The target is a DUF2283 domain-containing protein from Brevibacterium: MNFDYTLDPDNQISYFSMGETDFQNRPVITLHSVSRNDPQVNVDFIEDGKFIGIEILAYEKYFSEDMLHKLTGGTAGNVTLLFLNDRLYFGEAESGSVEKEILLRSTLSDLEACCIFSDQGTLVAVELPEAVHF

The starting binder is an antibody Fv: VH: QVQLVQSGAEVKKPGASVKVSCKASGYTSDFYEMHWVRQAPGQGLEWMGYIIMAINRKKYAQNFQDRVTMTRDTSISTAYMELSRLRSDDTAVYYCARRESDFDTLIRREYWGQGTTVTVSS VL: DIVMSQSPSSLSASVGDRVTITCKSSQSFTYSPFRSRRLAWYQQKPGKSPKLLIYWASKRASGVPDRFSGSGSGTDFTLTISSLQPEDFATYYCQQYNFDHTFGQGTKLEIK

The two are predicted to dock like this:
């Protein structure tokens, strides 16, 4: 899948979206990291499942080297990411069998997602809910 | 129609390795997980792990982590599973299974190979 | 290490019967509605590869007859066949796919 991305290196904020979505007059639901001690990842939806984008804080800490190398447009550009079996993958680096999961929730919806991290602390994937659509 | 064709039966001695292949034919892409599942005679199914063909990511079952290697060659649409340090209780039928979802509907699809019998005997 | 325990290990039934097979997880996912529904059911006939019947605890795979239904969440899951047909005599496996994709030990359904 092809994503537009923006980076703010000074604040360590990254955002990945699938082009323009008309959401100005529609409710946006954001799934947030549950604990302040966890990596902060936010997933934005409209209308109970239409995907908008993913925000990743402290992204240089959590992206693998090959993921960072895919961001060839500097602070803004395009990247192709794999979406397969409910997971959006960040990078192509080999991962081990041990993975850590961090739940993403909202008080405004029954939607849930999670972030999957390797045992080395890199972001492997964001796993989206069954109801997601693009 | 996607079809998965596995390599032929193998007879091995304890301590050897075996490498089973699984080739996808028909309409194919690389956007799928290839899973490996084995079944010892008269026993249930045991999941061994998967490889993602398009991005070469792998996840191995904890019980096989030290002995299994999963690889692929996308130019010939083929996945491989290698199990090392074979024991008699590794005697089983080894299946490959392709798992994917439609991009737009997210409907899950699975395709299974015919199985490969591996016999480990002294 | 998640263990999936099926009950019964085997049963005999007649064509037209309603049958129920249960699957219990050693680890609860009740803290996550998302995780508590990542369960599949498979059918396997002798000498054949397994076939996916149900995923997301209750969603039928394409081409699966509506007499097959799945239910449950968290630790307790059920596969129901509402009116048993001759082609339904097989072994049935549950599988959780949250982490390792762990199969249950199987339930053999035989003709009475």
């Amino acid at each position: 899948m092809n994503f537009d991305y923006t980076l703010d290196p000074d604040n360590q904020i990254s955002y990945f979206s699938m082009g323009e979505t008309d959401f100005q007059n529609r409710p946006v639901i954001t799934l947030h990291s549950v604990s302040r001690n966890d990596p902060q990842v936010n997933v934005d939806f409209i209308e109970d499942g239409k995907f908008i984008g993913i925000e990743i804080l402290a992204y240089e800490k959590y992206f693998s080297e090959d993921m960072l190398h895919k961001l060839t447009g500097g602070t803004a550009g395009n990247v192709t990411l794999l979406f397969l079996n409910d997971r959006l993958y960040f990078g192509e680096a080999e991962s081990g069998s041990v993975e850590k999961e961090i739940l993403l929730r909202s008080t405004l919806s029954d939607l849930e997602a999670c972030c999957i991290f390797s045992d080395q602390g890199t972001l492997v994937a964001v796993e989206l809910p069954e109801a997601v659509h693009f | 129609q996607v079809q998965l064709v596995q390599s032929g039966a193998e007879v091995k001695k304890p301590g050897a390795s075996v490498k089973v292949s699984c080739k996808a034919s028909g309409y194919t892409s690389d956007f799928y997980e290839m899973h490996w599942v084995r079944q010892a005679p008269g026993q249930g199914l045991e999941w061994m792990g998967y490889i993602i063909m398009a991005i070469n990511r792998k996840k191995y079952a904890q019980n096989f982590q030290d002995r299994v290697t999963m690889t692929r060659d996308t130019s010939i649409s083929t996945a491989y599973m290698e199990l090392s340090r074979l024991r008699s209780d590794d005697t089983a039928v080894y299946y490959c299974a392709r798992r994917e979802s439609d991009f737009d509907t997210l409907i899950r699809r699975e395709y299974w190979g015919q199985g490969t019998t591996v016999t480990v005997s002294s | 290490d998640i263990v999936m325990s099926q009950s019964p290990s085997s049963l005999s039934a007649s064509v037209g019967d309603r049958v129920t097979i249960t699957c219990k997880s050693s680890q609860s996912f009740t803290y996550s509605p998302f995780r508590s529904r990542r369960l599949a059911w498979y059918q396997q006939k002798p000498g054949k590869s397994p076939k996916l019947l149900i995923y997301w605890a209750s969603k039928r795979a394409s081409g699966v007859p509506d007499r097959f239904s799945g239910s449950g969440s968290g630790t307790d899951f059920t596969l129901t066949i509402s009116s048993l047909q001759p082609e339904d005599f097989a072994t049935y496996y549950c599988q959780q796919y949250n982490f390792d994709h762990t199969f249950g030990q199987g339930t053999k359904l035989e003709i009475k």

Residues are numbered sequentially along each chain, not by an antibody scheme. Binder residues are marked heavy or light; all others are the target's. The heavy chain meets the stretch from Leu82 to Ser97, including Asn85 and Tyr89, while the light chain faces Leu103, Arg105 and the acidic Glu112, Glu127 and Glu130. Nothing was measured in an assay, and every structure and effect on binding is a model's prediction.

## Trial 1

Problem. Heavy Ile52 rests on Tyr89, and light Phe34 lies against Glu112, Glu127, Leu128 and Pro129. Is predicted binding enhanced by heavy p.Ile52Phe with light p.Phe34His?

Solution. No, diminished, so the starting design remains the parent sequence. The variant cannot be placed reliably. Crowding at Tyr89 or weaker nonpolar contact from histidine could be responsible.

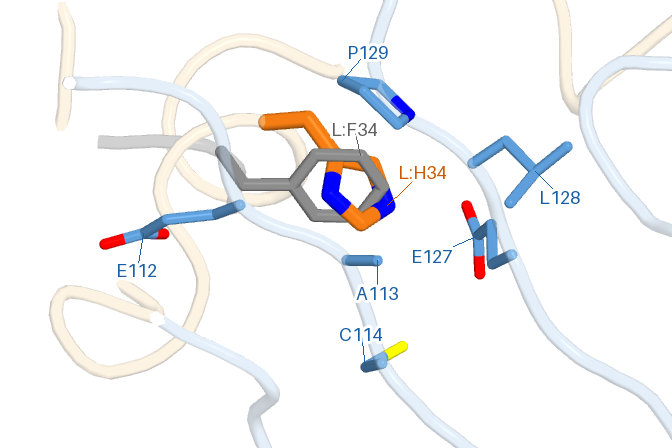
Light p.Phe34His is overlaid on the parent's pose near Glu112 and Pro129, with the old side chain gray, the new one orange and target residues blue. Dashes in these pictures mark polar contacts in a single prediction; the text follows the consensus of the predictions, so the two can differ.

## Trial 2

Problem. Heavy Ile52 touches Tyr89; heavy Arg57 touches Tyr89, Ala93 and Val124 and hydrogen-bonds to the Gly91 and Ala93 backbone. Suppose heavy p.Ile52Val and heavy p.Arg57Leu are present. Is this predicted to be a poorer binder?

Solution. No, a far better one, and it becomes the parent sequence. Valine keeps the Tyr89 contact and leucine meets Val124. Compact nonpolar side chains probably suit this patch, even though salt bridges elsewhere are lost. Neither mutation can be credited alone.

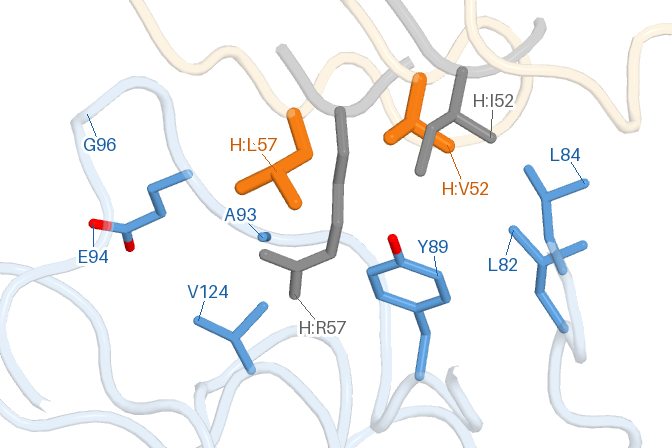
Heavy p.Arg57Leu and p.Ile52Val are shown with Tyr89, Ala93 and Val124.

## Trial 3

Problem. Light Arg37 forms a salt bridge with Glu130. In the model, would light p.Arg37Phe leave the Fv binding any differently from the parent sequence?

Solution. Yes, more weakly, so arginine stays. Phenylalanine finds no lasting contact, and light Trp56 loses a hydrogen bond to Asp86. The likely cost is the missing charge pair.

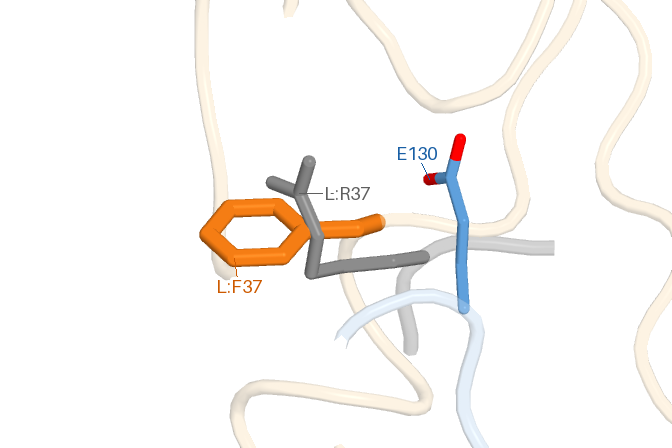
Light p.Arg37Phe is shown with Glu130.

## Trial 4

Problem. Light Tyr31 leans on Leu103, and its backbone hydrogen-bonds to Arg105. Does the light p.Tyr31Gly variant gain or lose predicted affinity?

Solution. It gains predicted affinity and becomes the parent sequence. Glycine only grazes Arg105 and Glu112, while light Arg38 settles against Glu127. Removing the ring may let the loop sit more comfortably.

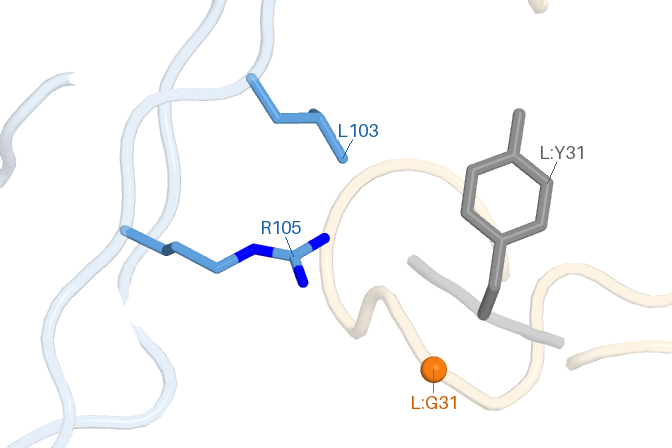
Light p.Tyr31Gly is shown with Leu103 and Arg105.

## Trial 5

Problem. Heavy Leu57 now contacts Ser97, Val98 and Val124. Does heavy p.Leu57Asp compromise modelled recognition of the target?

Solution. Yes, severely, and leucine is kept. No trustworthy pose emerges, but pressing a carboxylate against valines would probably strip away its water without offering a polar partner.

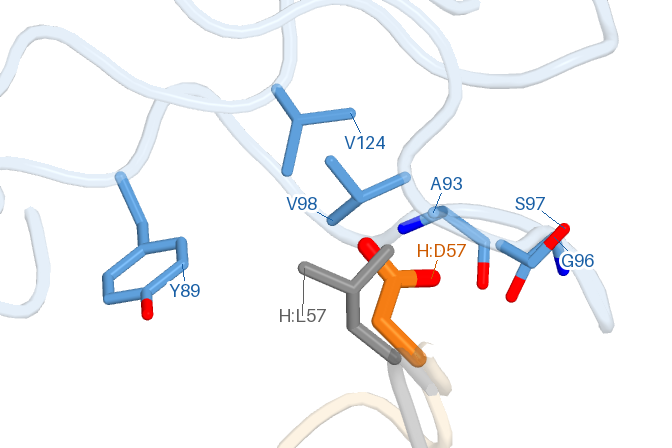
Heavy p.Leu57Asp is overlaid on the parent's pose near Ser97, Val98 and Val124.

## Trial 6

Problem. Heavy Val52 sits on Tyr89, and heavy Glu100 just brushes Leu84 and Asn85. Do heavy p.Val52Tyr and heavy p.Glu100Asn render the Fv less effective at binding in the model?

Solution. Yes, far less effective, and the parent sequence stands. The variant's placement is uncertain. As in trial 1, a ring at heavy position 52 accompanies a loss, suggesting limited room, though neither trial isolates it.

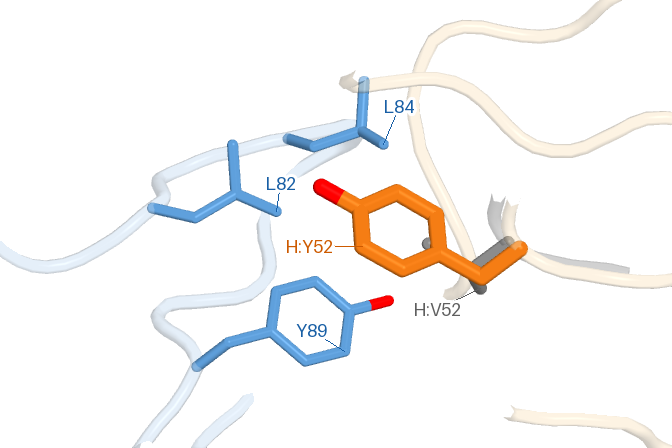
Heavy p.Val52Tyr is overlaid on the parent's pose near Leu82, Leu84 and Tyr89.

## Trial 7

Problem. Heavy Glu100 skims Leu84 and Asn85, and heavy Ser101 hydrogen-bonds with Asn85. Is predicted binding enhanced by heavy p.Glu100His with heavy p.Ser101Thr?

Solution. No, greatly diminished, and both are dropped. Histidine remains peripheral and threonine still bonds to Asn85, while heavy Leu106 loses Phe83. The loop may shift, but these contacts hardly explain so large a loss.

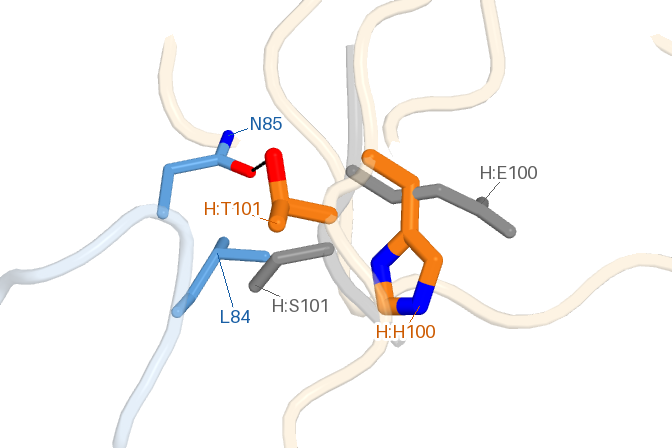
Heavy p.Ser101Thr and p.Glu100His are shown with Leu84 and Asn85.

## Trial 8

Problem. Heavy Phe31 touches Leu82, and heavy Glu33 touches Asn85. Suppose heavy p.Phe31Met and heavy p.Glu33Thr are present. Is a poorer binder expected?

Solution. Yes, a far poorer one, so neither is kept. Methionine still reaches Leu82, and threonine hydrogen-bonds to Asn85. The contacts leave the loss unexplained.

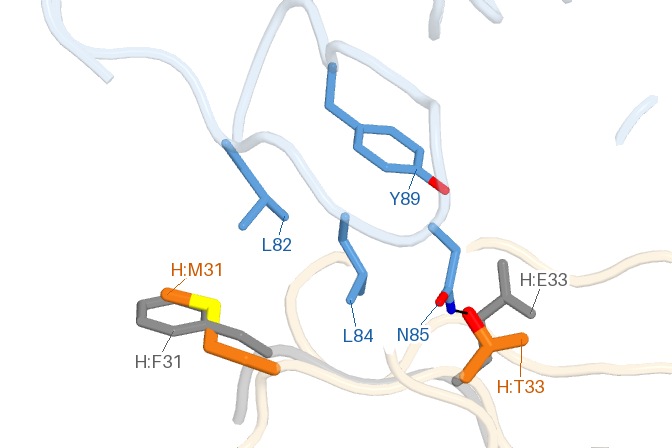
Heavy p.Glu33Thr and p.Phe31Met are shown with Leu82 and Asn85.

## Trial 9

Problem. Heavy Arg99 lies against Asn85 and bonds to it through its own backbone; heavy Glu100 scarcely reaches Leu84 and Asn85. With heavy p.Arg99Gln and heavy p.Glu100Tyr, would the Fv be predicted to bind any differently from the parent sequence?

Solution. Yes, much more weakly, and the pair is discarded. Both new residues make backbone hydrogen bonds to Asn85, but glutamine lacks arginine's packing, and light Pro33 leaves Glu112. Removing the charges or adding a ring may unsettle the heavy loop.

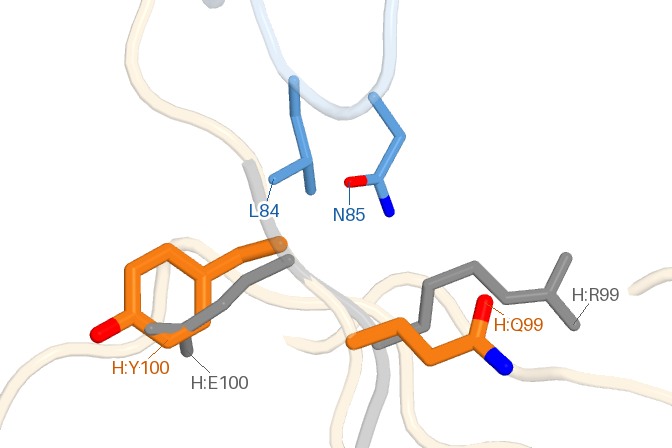
Heavy p.Arg99Gln and p.Glu100Tyr are shown with Leu84 and Asn85.

## Trial 10

Problem. Light Ser32 hydrogen-bonds to Glu112, and light Arg37 pairs with Glu130. Does the variant with light p.Ser32Phe and light p.Arg37Tyr gain or lose computed affinity?

Solution. It loses a great deal, and the parent sequence stays. Phenylalanine contacts Leu103, Arg105 and Glu112, tyrosine has no stable partner, and light Phe34 loses Glu127. The added packing apparently cannot replace the polar bonds to the glutamates.

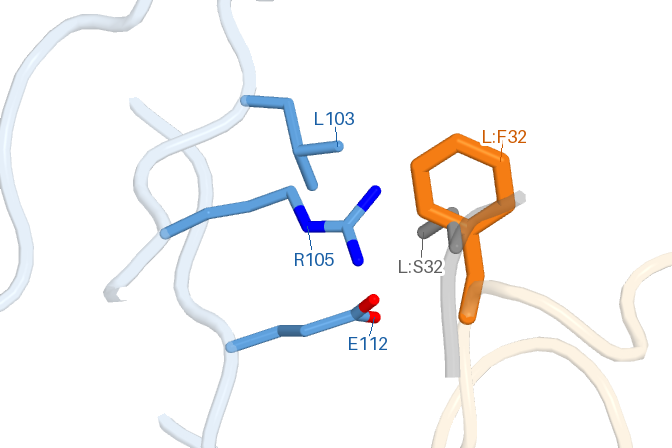
Light p.Ser32Phe is shown with Leu103, Arg105 and Glu112.

## Trial 11

Problem. Heavy Leu106 touches Phe83 and Val132; light Phe34 covers Glu112, Ala113, Cys114, Glu127 and Pro129. Do heavy p.Leu106Gly and light p.Phe34Gln compromise predicted recognition?

Solution. Yes, it is compromised, and neither is carried forward. Glycine makes no persistent contact. Glutamine keeps the backbone bond to Glu112 but lies only against that residue and Pro129. Reduced nonpolar burial at either site is a plausible cause.

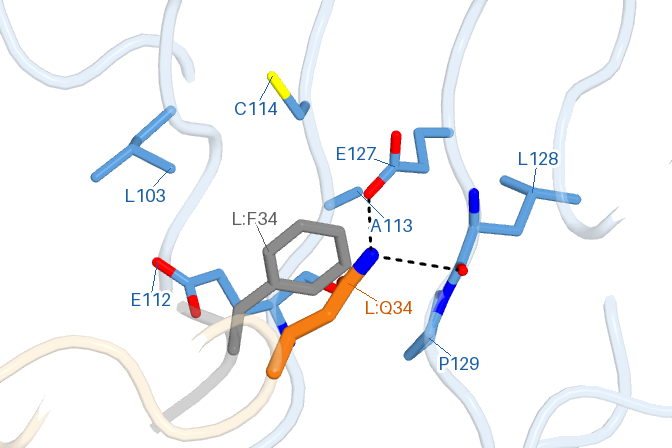
Light p.Phe34Gln is shown with Glu112, Cys114, Glu127 and Pro129.

## Trial 12

Problem. Heavy Arg99 engages Asn85 by packing and a backbone bond, while light Gly31 grazes Arg105 and Glu112. Do heavy p.Arg99Lys and light p.Gly31Glu render the Fv less effective at binding in the model?

Solution. No, more effective, and this becomes the parent sequence. Lysine keeps the backbone bond, and the glutamate's backbone bonds to Arg105. Heavy Arg108 now engages Asn85 and forms a salt bridge with Asp86. Lysine may make room for it, and glutamate may suit the charge of Arg105, but the contributions cannot be separated.

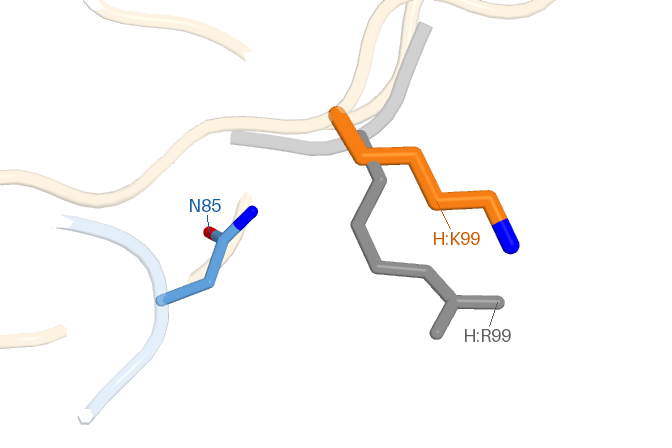
Heavy p.Arg99Lys is shown with Asn85.

## Trial 13

Problem. Heavy Lys59 only brushes Val98, and light Ser32 hydrogen-bonds to Glu112. Is predicted binding enhanced by heavy p.Lys59Leu with light p.Ser32Trp?

Solution. No, sharply diminished, so the parent sequence is retained. The new leucine meets Val98 as heavy Leu57 loses it, and tryptophan exchanges the Glu112 bond for contact with Leu103 and Cys114. Together with trial 10, this suggests that light position 32 prefers a small hydrogen-bond donor, though both trials include another mutation.

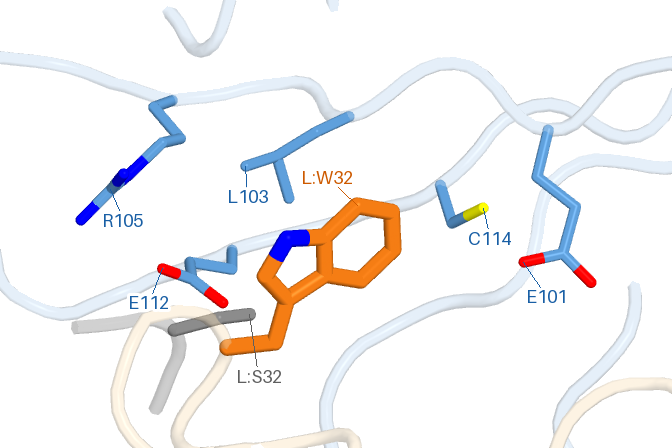
Light p.Ser32Trp is shown with Leu103, Glu112 and Cys114.

## Trial 14

Problem. Heavy Phe31 rests against Leu82. Suppose heavy p.Phe31Asp is present. Is this predicted to be a poorer binder?

Solution. No, about as good as before, and the parent sequence keeps phenylalanine. Aspartate still touches Leu82, so the ring seems dispensable. That points, without proof, to heavy p.Glu33Thr as the costlier mutation in trial 8.

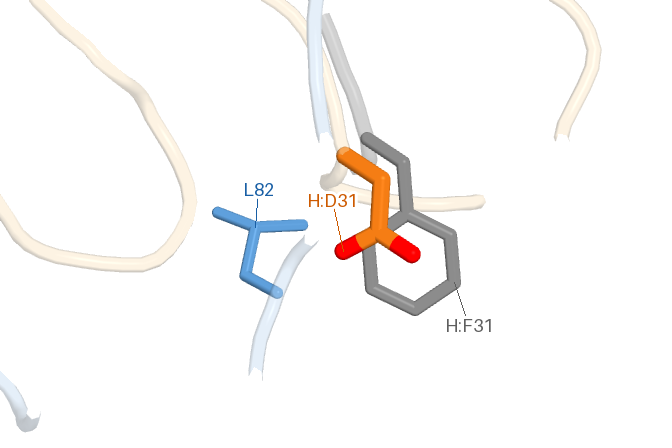
Heavy p.Phe31Asp is shown with Leu82.

## What the target wants

The best design is the trial 12 variant: VH: QVQLVQSGAEVKKPGASVKVSCKASGYTSDFYEMHWVRQAPGQGLEWMGYIVMAINLKKYAQNFQDRVTMTRDTSISTAYMELSRLRSDDTAVYYCARKESDFDTLIRREYWGQGTTVTVSS VL: DIVMSQSPSSLSASVGDRVTITCKSSQSFTESPFRSRRLAWYQQKPGKSPKLLIYWASKRASGVPDRFSGSGSGTDFTLTISSLQPEDFATYYCQQYNFDHTFGQGTKLEIK

It carries heavy p.Ile52Val, p.Arg57Leu and p.Arg99Lys, plus light p.Tyr31Glu. Its interface is modelled with confidence, and it is predicted to bind far better than the start.

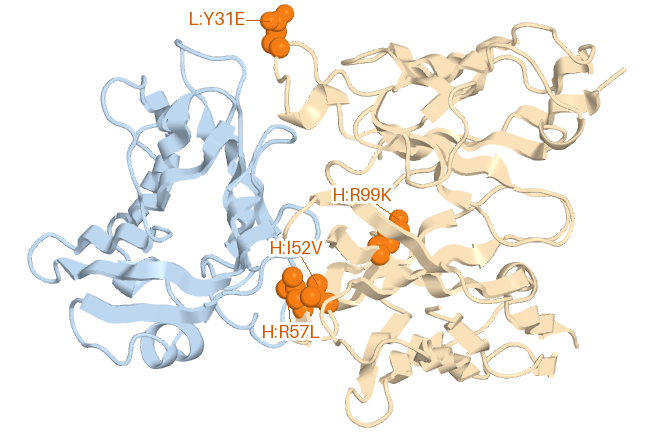
The whole final complex is shown with the target pale blue, the binder pale orange and the side chains that differ from the start as orange spheres.

On the heavy chain, the predictions favor compact nonpolar residues at 52 and 57, against Tyr89, Val98 and Val124. Around Asn85 and Asp86 they favor a polar network of heavy Glu33, Lys99, Ser101 and Arg108, with heavy Glu100 retained and heavy Leu106 covering Phe83 and Val132. Heavy position 31 appears tolerant.

On the light chain, they favor a small hydrogen-bond donor at 32 for Glu112, a nonpolar ring at 34, and a positive charge at 37 for Glu130. Light position 31 needs no ring and accepts glycine or glutamate.

The predictions argue against aspartate at heavy 57 and against aromatic residues at heavy 52, light 32 and light 37. The warnings at heavy 57 and light 37 are the firmest, because single mutations support them.